# Fitting a nanobody to an acidic and hydrophobic site on a response regulator

Charged groups favor water or an opposite charge, while nonpolar groups favor burial. This site on a two-component system response regulator from Cyanobacteriota places acidic and hydrophobic side chains close together, so a binder must accommodate both. All structures and binding effects described here are computed, not measured.

Target sequence: MTKRILIVDDEEDIRDVVRVSIEEFAGWLAMTAASGGEGLQIARTEALDVILMDISMPDMDGFQMCEALKADTQTQNIPVVVLTAKALQGDSDRFAKLDVAGVITKPFNPITVWRQVAEIMDWSV

Starting nanobody: QLQLVESGGGLVQAGGSMRLSCAASRNIFILIMGWHRQAPGKQRELVAKILFRFIKYADSVKGRFTISRDNTKNTVYLQMNSLKVEDTAVYYCAALLFDTLERYWGQGTQVTVSS

This is the structural model for those sequences.
Amino acid sequence: MTKRILIVDDEEDIRDVVRVSIEEFAGWLAMTAASGGEGLQIARTEALDVILMDISMPDMDGFQMCEALKADTQTQNIPVVVLTAKALQGDSDRFAKLDVAGVITKPFNPITVWRQVAEIMDWSV
Amino acid sequence: QLQLVESGGGLVQAGGSMRLSCAASRNIFILIMGWHRQAPGKQRELVAKILFRFIKYADSVKGRFTISRDNTKNTVYLQMNSLKVEDTAVYYCAALLFDTLERYWGQGTQVTVSS
């Protein structure tokens, strides 16, 4: 089954790396958003198997997007995997309250990051 | 840690062609490699980048420039065709390492396009 992935990150190079990993090495379909607002619009209109979301900076847009996804019956069941920088100590309480499927730490290996997604999601690859 | 050495710049007539090379001191297979340029008084801008088979060009060079890589030589190339005076700039090779999130730059090579 071709998985359908939305990547939400304000950094273009990170979006490009994850997109390439998803498309070239996993053979899945990748969609991208540069902001939480754009990501919400896509999540409400596209069938998605997982959202990879960057909230590694204290970006209210990223945290707000995750909360909005969980509050909307159309998107509340879409699993979220957080892409995060190593040092998140200032936001640890906010992360604990997010109902996310898992966490992938930046930096990540572009050849294998799709495997980390598959492991978190318990997908057969 | 990573050194990038550009070569191939110089003076060229408008409408001509030129090929830039960027030799890296280590394996580039998993790196985003690219070319940026900076004209006098302007900000540095992306020209082209490559990661595996993913390639992106600035609109201003699309159809005229071709980025490529030779992973066995750890070298990235920029073939520049149909050169215009506005392509005059210092061209920088760049690499992004994802294990450290660090971007490395070469020292740059001057490309001058004369009318």
């Amino acid at each position: 089954m071709t998985k359908r992935i939305l990547i939400v990150d304000d950094e273009e190079d990170i979006r490009d790396v994850v997109r390439v990993s998803i498309e070239e090495f996993a053979g899945w379909l990748a969609m991208t958003a540069a902001s939480g607002g754009e990501g919400l619009q896509i999540a409400r209109t596209e069938a998605l198997d997982v959202i990879l979301m960057d909230i590694s900076m204290p970006d209210m847009d990223g945290f707000q997007m995750c909360e909005a996804l969980k509050a909307d019956t159309q998107t509340q069941n879409i699993p979220v995997v957080v892409l995060t920088a190593k040092a998140l100590q200032g936001d640890s309480d906010r992360f604990a309250k997010l109902d996310v499927a898992g966490v992938i730490t930046k930096p990540f290996n572009p050849i294998t990051v799709w495997r980390q997604v598959a492991e978190i999601m318990d997908w057969s690859v | 840690q990573l050194q990038l050495v550009e070569s191939g710049g110089g003076l060229v007539q408008a409408g001509g062609s030129m090929r830039l090379s960027c030799a890296a001191s280590r394996n580039i297979f998993i790196l985003i490699m690219g070319w940026h340029r900076q004209a006098p008084g302007k900000q540095r801008e992306l020209v082209a980048k490559i990661l595996f088979r993913f390639i992106k060009y600035a609109d201003s060079v699309k159809g005229r420039f071709t980025i490529s890589r030779d992973n066995t030589k750890n070298t990235v190339y920029l073939q520049m065709n149909s050169l215009k005076v506005e392509d005059t700039a210092v061209y920088y090779c760049a690499a992004l390492l994802f294990d450290t999130l660090e971007r490395y730059w070469g020292q740059g090579t001057q490309v001058t396009v004369s009318s």

Numbering runs sequentially along each chain, without an antibody scheme. Initially, the nanobody's Lys49, Arg53, Lys56 and Arg103 form salt bridges with the target's acidic set of Glu12, Asp13, Asp16 and Glu24. All three binding loops, CDR1 to CDR3, supply nonpolar contacts. Each step makes replacements in the best nanobody so far, called the baseline.

## 1. Phe54Trp+Leu96Phe

Phe54 in CDR2 rests on target Asp16 and Val20, and Leu96 in CDR3 on target Asp13. The variant's predicted binding outperforms the starting design, making it the baseline.

Trp54 adds target Arg19 to the old contacts and Phe96 adds target Ile14, although binder Phe52 leaves target Val20 and binder Leu101 leaves target Pro107. Larger side chains may cover the helix better, but this step cannot apportion credit.

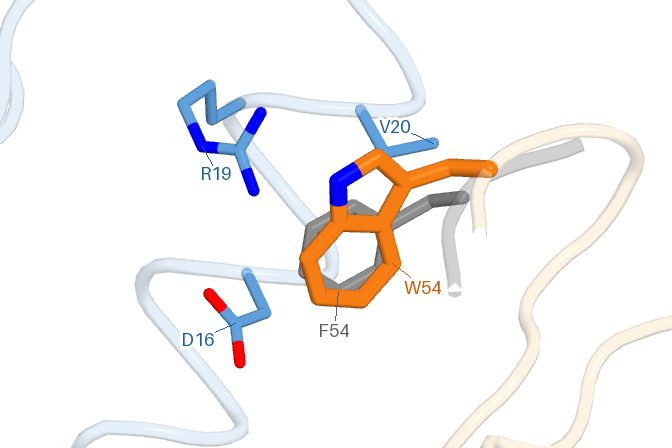
Phe54Trp is shown with the old side chain gray, the new one orange, and target Asp16, Arg19 and Val20 blue. Here and below, any dashes link polar atoms that lie close in one sampled model; the text follows the consensus of the predictions, so the two can differ.

## 2. Leu101Met

Leu101 in CDR3 now touches target Ile14. The Met form is predicted to perform on a par with the baseline, so Leu stays. Methionine keeps the contact, suggesting that either nonpolar chain serves.

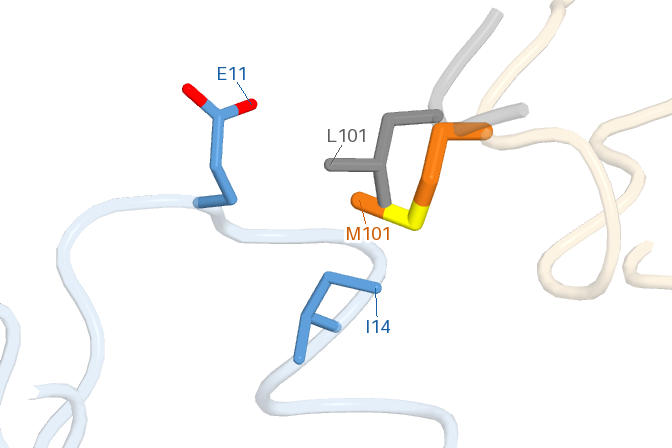
Leu101Met is shown with target Glu11 and Ile14.

## 3. Phe96Arg+Leu101Asn

Both CDR3 residues lie against target Ile14, and Phe96 also meets target Asp13. The pair is expected to leave the nanobody far less able to bind. No reliable bound arrangement emerges. Polar groups may cover the isoleucine poorly, though neither replacement is tested alone here.

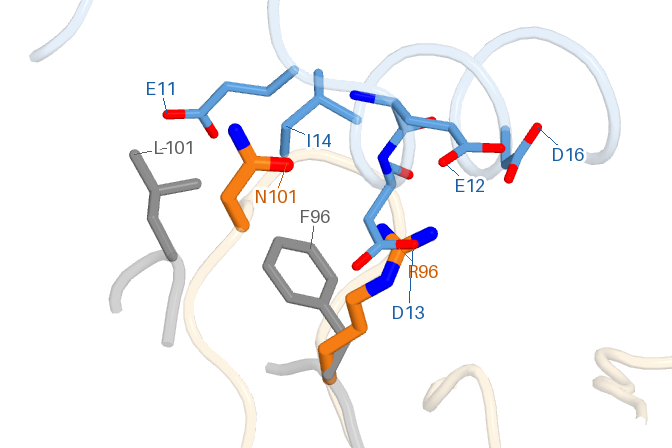
Phe96Arg+Leu101Asn is laid onto the earlier design's pose beside target Glu11, Glu12, Asp13, Ile14 and Asp16.

## 4. Leu51Lys

Leu51 in CDR2 sits on target Val17 and Val20. Introducing Lys is predicted to lower binding sharply. The complex cannot be modelled with confidence, but burying a charge against valines is probably costly, even with acids nearby.

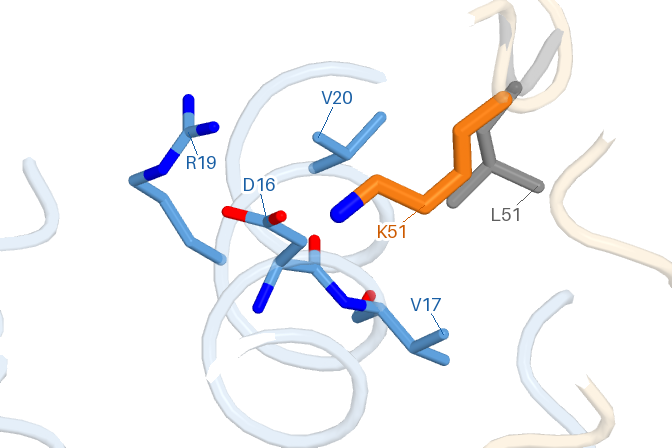
Leu51Lys is laid onto the earlier design's pose beside target Asp16, Val17, Arg19 and Val20.

## 5. Phe98Ile

Phe98 in CDR3 contacts Phe108 and Pro110 in a target loop. The Ile variant's computed binding surpasses the baseline, and the replacement is kept. Ile98 retains both partners and adds target Val17, so a compact, branched chain may fit more easily between helix and loop.

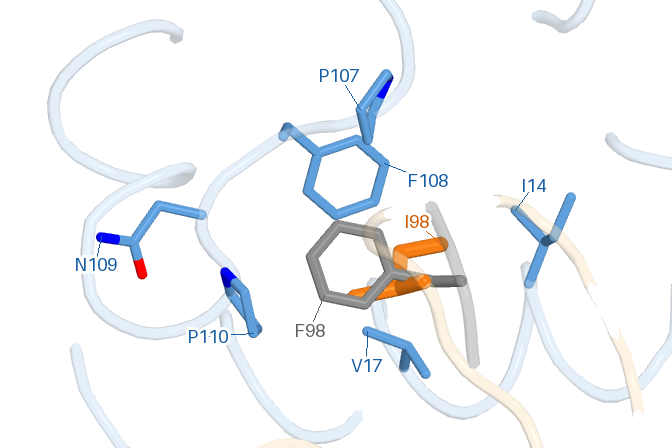
Phe98Ile appears with target Val17, Phe108 and Pro110.

## 6. Phe52Met+Glu102Pro

Phe52 in CDR2 lies against target Phe25 and Pro110, while Glu102 in CDR3 has no lasting target contact. This form is predicted to perform far worse than the baseline, and its placement is uncertain. Losing the ring, constraining the backbone with proline, or both could be responsible.

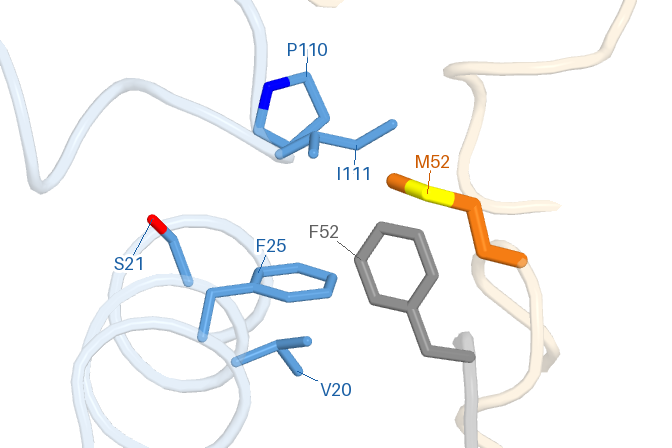
Phe52Met appears with target Phe25, Pro110 and Ile111.

## 7. Phe96Arg

Phe96 now spans target Asp13, Ile14 and Val17. Arg alone is expected to leave the nanobody much less able to bind. As in step 3, no dependable complex results. Arginine could in principle pair with the aspartate, but the neighboring hydrocarbon probably suits its charge badly.

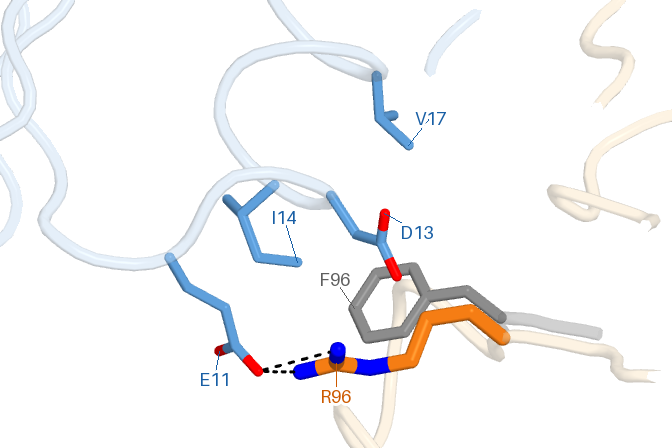
Phe96Arg is shown with target Asp13, Ile14 and Val17.

## 8. Phe96Leu

This replacement restores the starting residue where Phe96 covers target Asp13, Ile14 and Val17. Introducing it is predicted to lower binding greatly.

Leu96 reaches only Asp13, and a new contact between binder Asp99 and target Pro107 evidently does not compensate. Being nonpolar seems insufficient without the ring's reach, which supports a role for Phe96 in step 1.

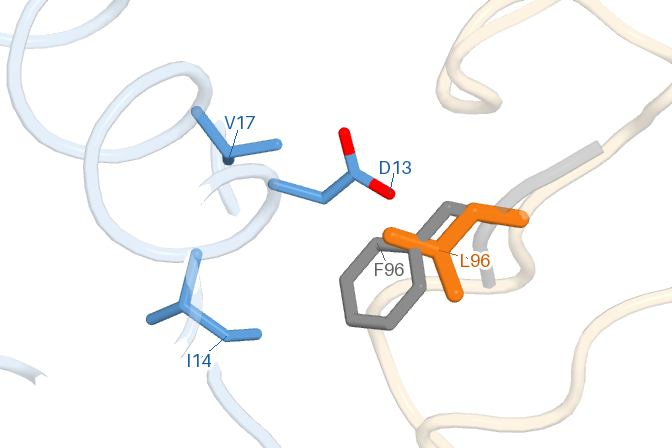
Phe96Leu is shown with target Asp13, Ile14 and Val17.

## 9. Phe29Tyr+Ile30Leu

Both CDR1 residues touch target Ile111, and Ile30 also meets target Pro110. The variant's modelled binding underperforms the baseline.

Tyr29 only grazes Ile111, Leu30 loses Pro110, and binder Ile98 loses target Phe108. The added hydroxyl or the shifted branch may loosen packing along the target loop.

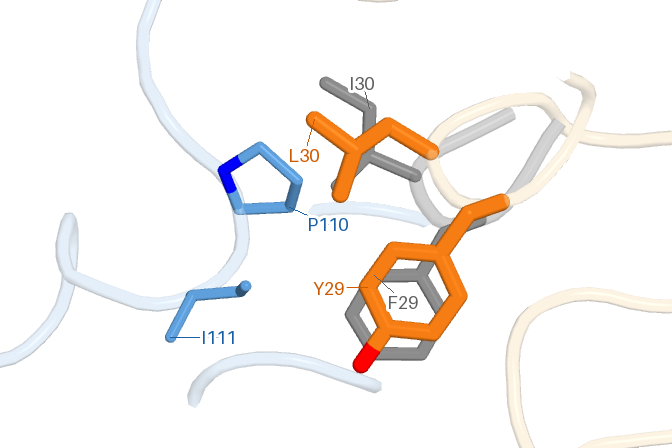
Phe29Tyr+Ile30Leu appears with target Pro110 and Ile111.

## 10. Phe52Met

Phe52, which bridges target Phe25 and Pro110, now changes alone. The Met form is predicted to perform far worse than the baseline. Met52 holds only Phe25, suggesting that a flexible chain spans this gap less well than a ring. The proline of step 6 is therefore unnecessary for a large loss.

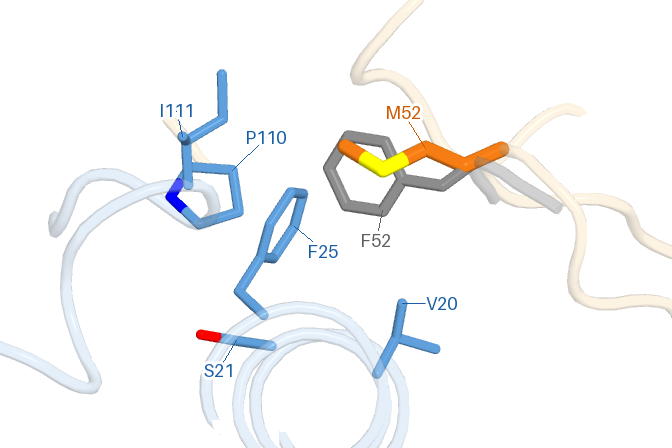
Phe52Met is shown with target Val20, Phe25 and Pro110.

## 11. Ile30Met

Ile30 rests on target Pro110 and Ile111. Met is expected to leave the nanobody less able to bind.

Met30 keeps only Pro110. Binder Phe52 picks up target Ile111, but binder Ile98 loses target Phe108. Together with step 9, this suggests that isoleucine's shape helps seat the nanobody on the loop.

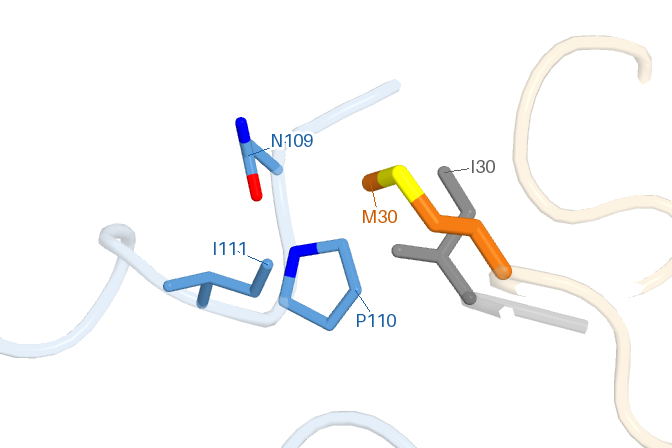
Ile30Met appears with target Asn109, Pro110 and Ile111.

## 12. Ile32Leu+Ile98Phe

Ile32 in CDR1 contacts target Asp13 and Val17, while Ile98 contacts target Val17, Phe108 and Pro110. Introducing the pair is predicted to leave binding about the same, and the baseline stands.

Leu32 keeps the same partners and Phe98 adds target Ile14 and Val18, but binder Ile30 loses target Pro110. Since Phe98 trails Ile in step 5, Leu32 may help accommodate the ring.

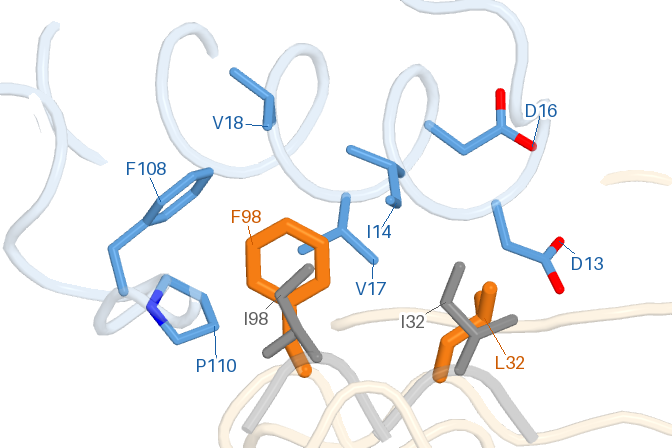
Ile32Leu+Ile98Phe appears with target Asp13, Ile14, Val17, Val18, Phe108 and Pro110.

## 13. Thr100Asp

Thr100 in CDR3 has no persistent contact with the target. The Asp variant's predicted binding outperforms the baseline, and it is carried forward.

Asp100 also lacks a steady partner, and binder Lys49 loses its salt bridge to target Asp13. The contacts do not explain the gain, though an effect on loop shape is possible.

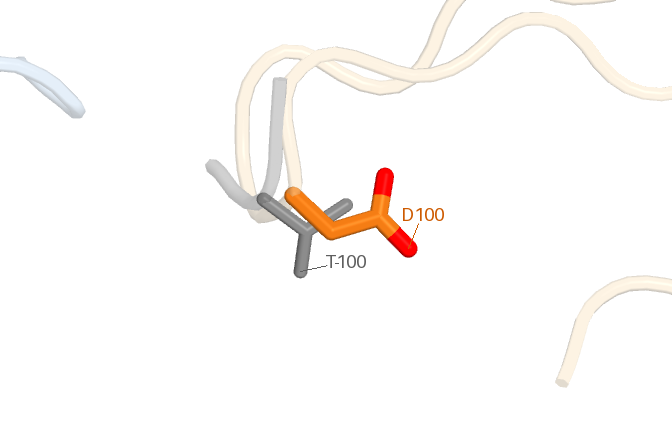
Thr100Asp is shown with no target residue close enough to draw.

## 14. Ile98Trp

In this baseline, Ile98 touches target Phe108 and Pro110. The Trp form is computed to perform far worse.

Trp98 adds target Ile14 and Val17 and a hydrogen bond to the target's Phe108 backbone, while binder Lys49 regains target Asp13. These additions do not account for the loss. The bulky indole may strain the fit, so more contact need not mean a better design.

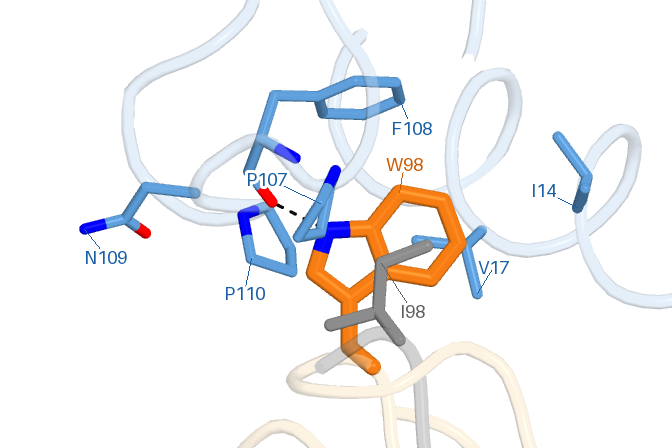
Ile98Trp appears with target Ile14, Val17, Phe108 and Pro110.

## 15. Phe52Leu

Phe52 now lies against target Glu24, Phe25 and Pro110. Leu is expected to leave the nanobody less able to bind.

Leu52 trades Pro110 for target Val20, and binder Lys49 regains target Asp13. Leucine apparently covers the helix but cannot also reach the loop.

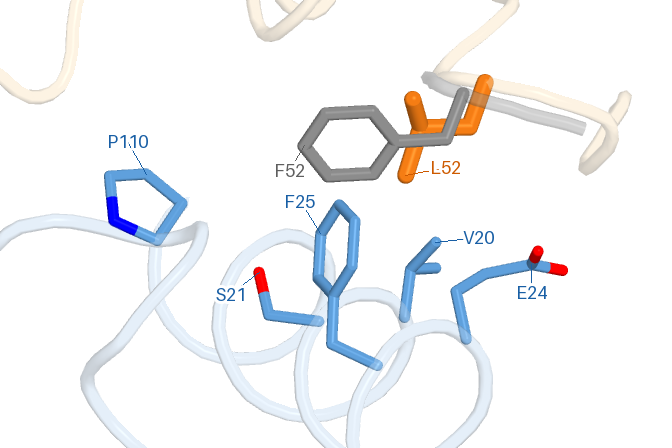
Phe52Leu is shown with target Val20, Glu24, Phe25 and Pro110.

## 16. Phe52Met

With Asp100 present, Met again replaces the ring that touches target Glu24, Phe25 and Pro110. Introducing it is predicted to lower binding steeply.

Met52 retains only Phe25, and binder Phe29 loses target Ile111, although binder Lys49 regains target Asp13. Poorer packing on the target loop is again the likely cause.

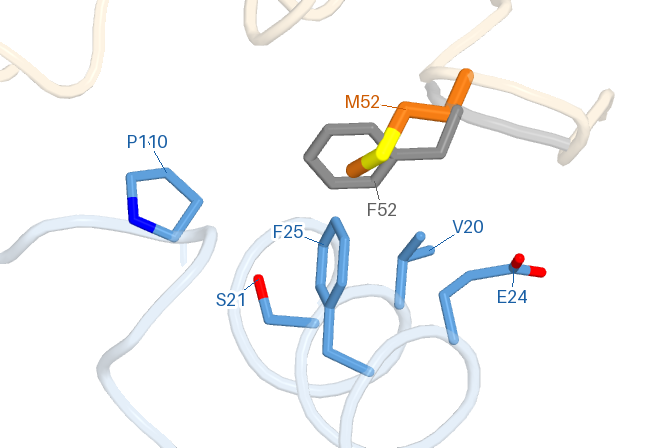
Phe52Met appears with target Glu24, Phe25 and Pro110.

## 17. Phe52Thr+Ile98Trp

Both residues meet target Pro110, with Phe52 also on target Glu24 and Phe25, and Ile98 on target Phe108. The variant's modelled binding falls far below the baseline.

Thr52 exchanges the packing for a hydrogen bond to Glu24, and Trp98 adds target Asn109. Binder Lys49 regains target Asp13, but binder Arg53 and Phe96 lose target Glu24 and Val17, respectively. Trp98 is already unfavorable alone, so threonine's share is unclear.

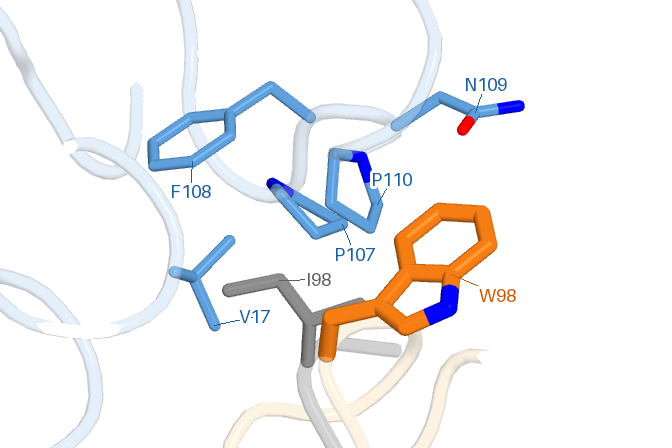
Ile98Trp is shown with target Phe108, Asn109 and Pro110.

## 18. Phe96Lys

Phe96 still covers target Asp13, Ile14 and Val17. The Lys form is predicted to perform far worse than the baseline. As with arginine, no convincing bound structure appears, probably because a charge is a poor partner for this partly nonpolar patch.

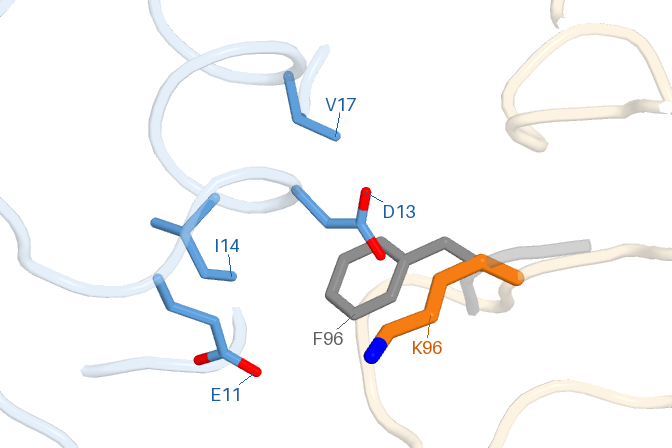
Phe96Lys appears with target Asp13, Ile14 and Val17.

## What this target wants from a binder

The best design comes from step 13 and carries Phe54Trp+Leu96Phe+Phe98Ile+Thr100Asp. Its interface is confidently modelled, and its predicted binding is far better than that of the starting nanobody.

Final sequence: QLQLVESGGGLVQAGGSMRLSCAASRNIFILIMGWHRQAPGKQRELVAKILFRWIKYADSVKGRFTISRDNTKNTVYLQMNSLKVEDTAVYYCAAFLIDDLERYWGQGTQVTVSS

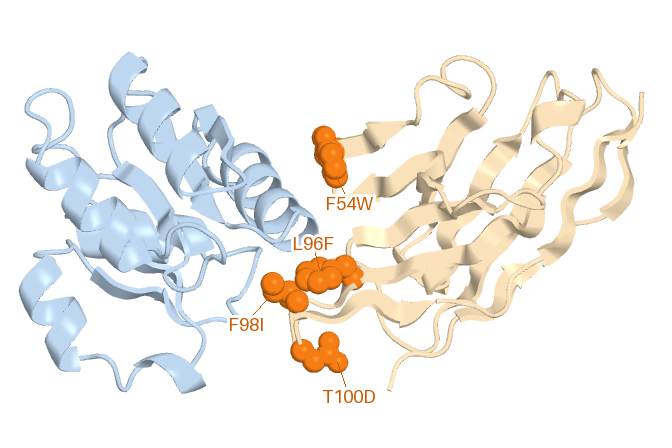
The final complex shows the target in pale blue and the nanobody in pale orange, with side chains that differ from the start as orange spheres.

The predictions favor a well-fitted hydrophobic center. Phenylalanine is preferred at binder position 96, covering target Ile14 and Val17, and at 52, linking target Phe25 and Pro110. Isoleucine suits binder positions 30 and 98 against the target loop, and leucine suits 51 against the valines. Position 101 accepts Leu or Met. Asp is favored over Thr at 100 for unexplained reasons, while Trp54 is retained without a separate test.

Around this center, binder Lys49, Arg53, Lys56 and Arg103 pair with the target's acids, although no step replaces them. The predictions argue against extending that positive charge to positions 51 or 96, exchanging the rings at 52 or 96 for nonaromatic chains, or enlarging 98 to tryptophan.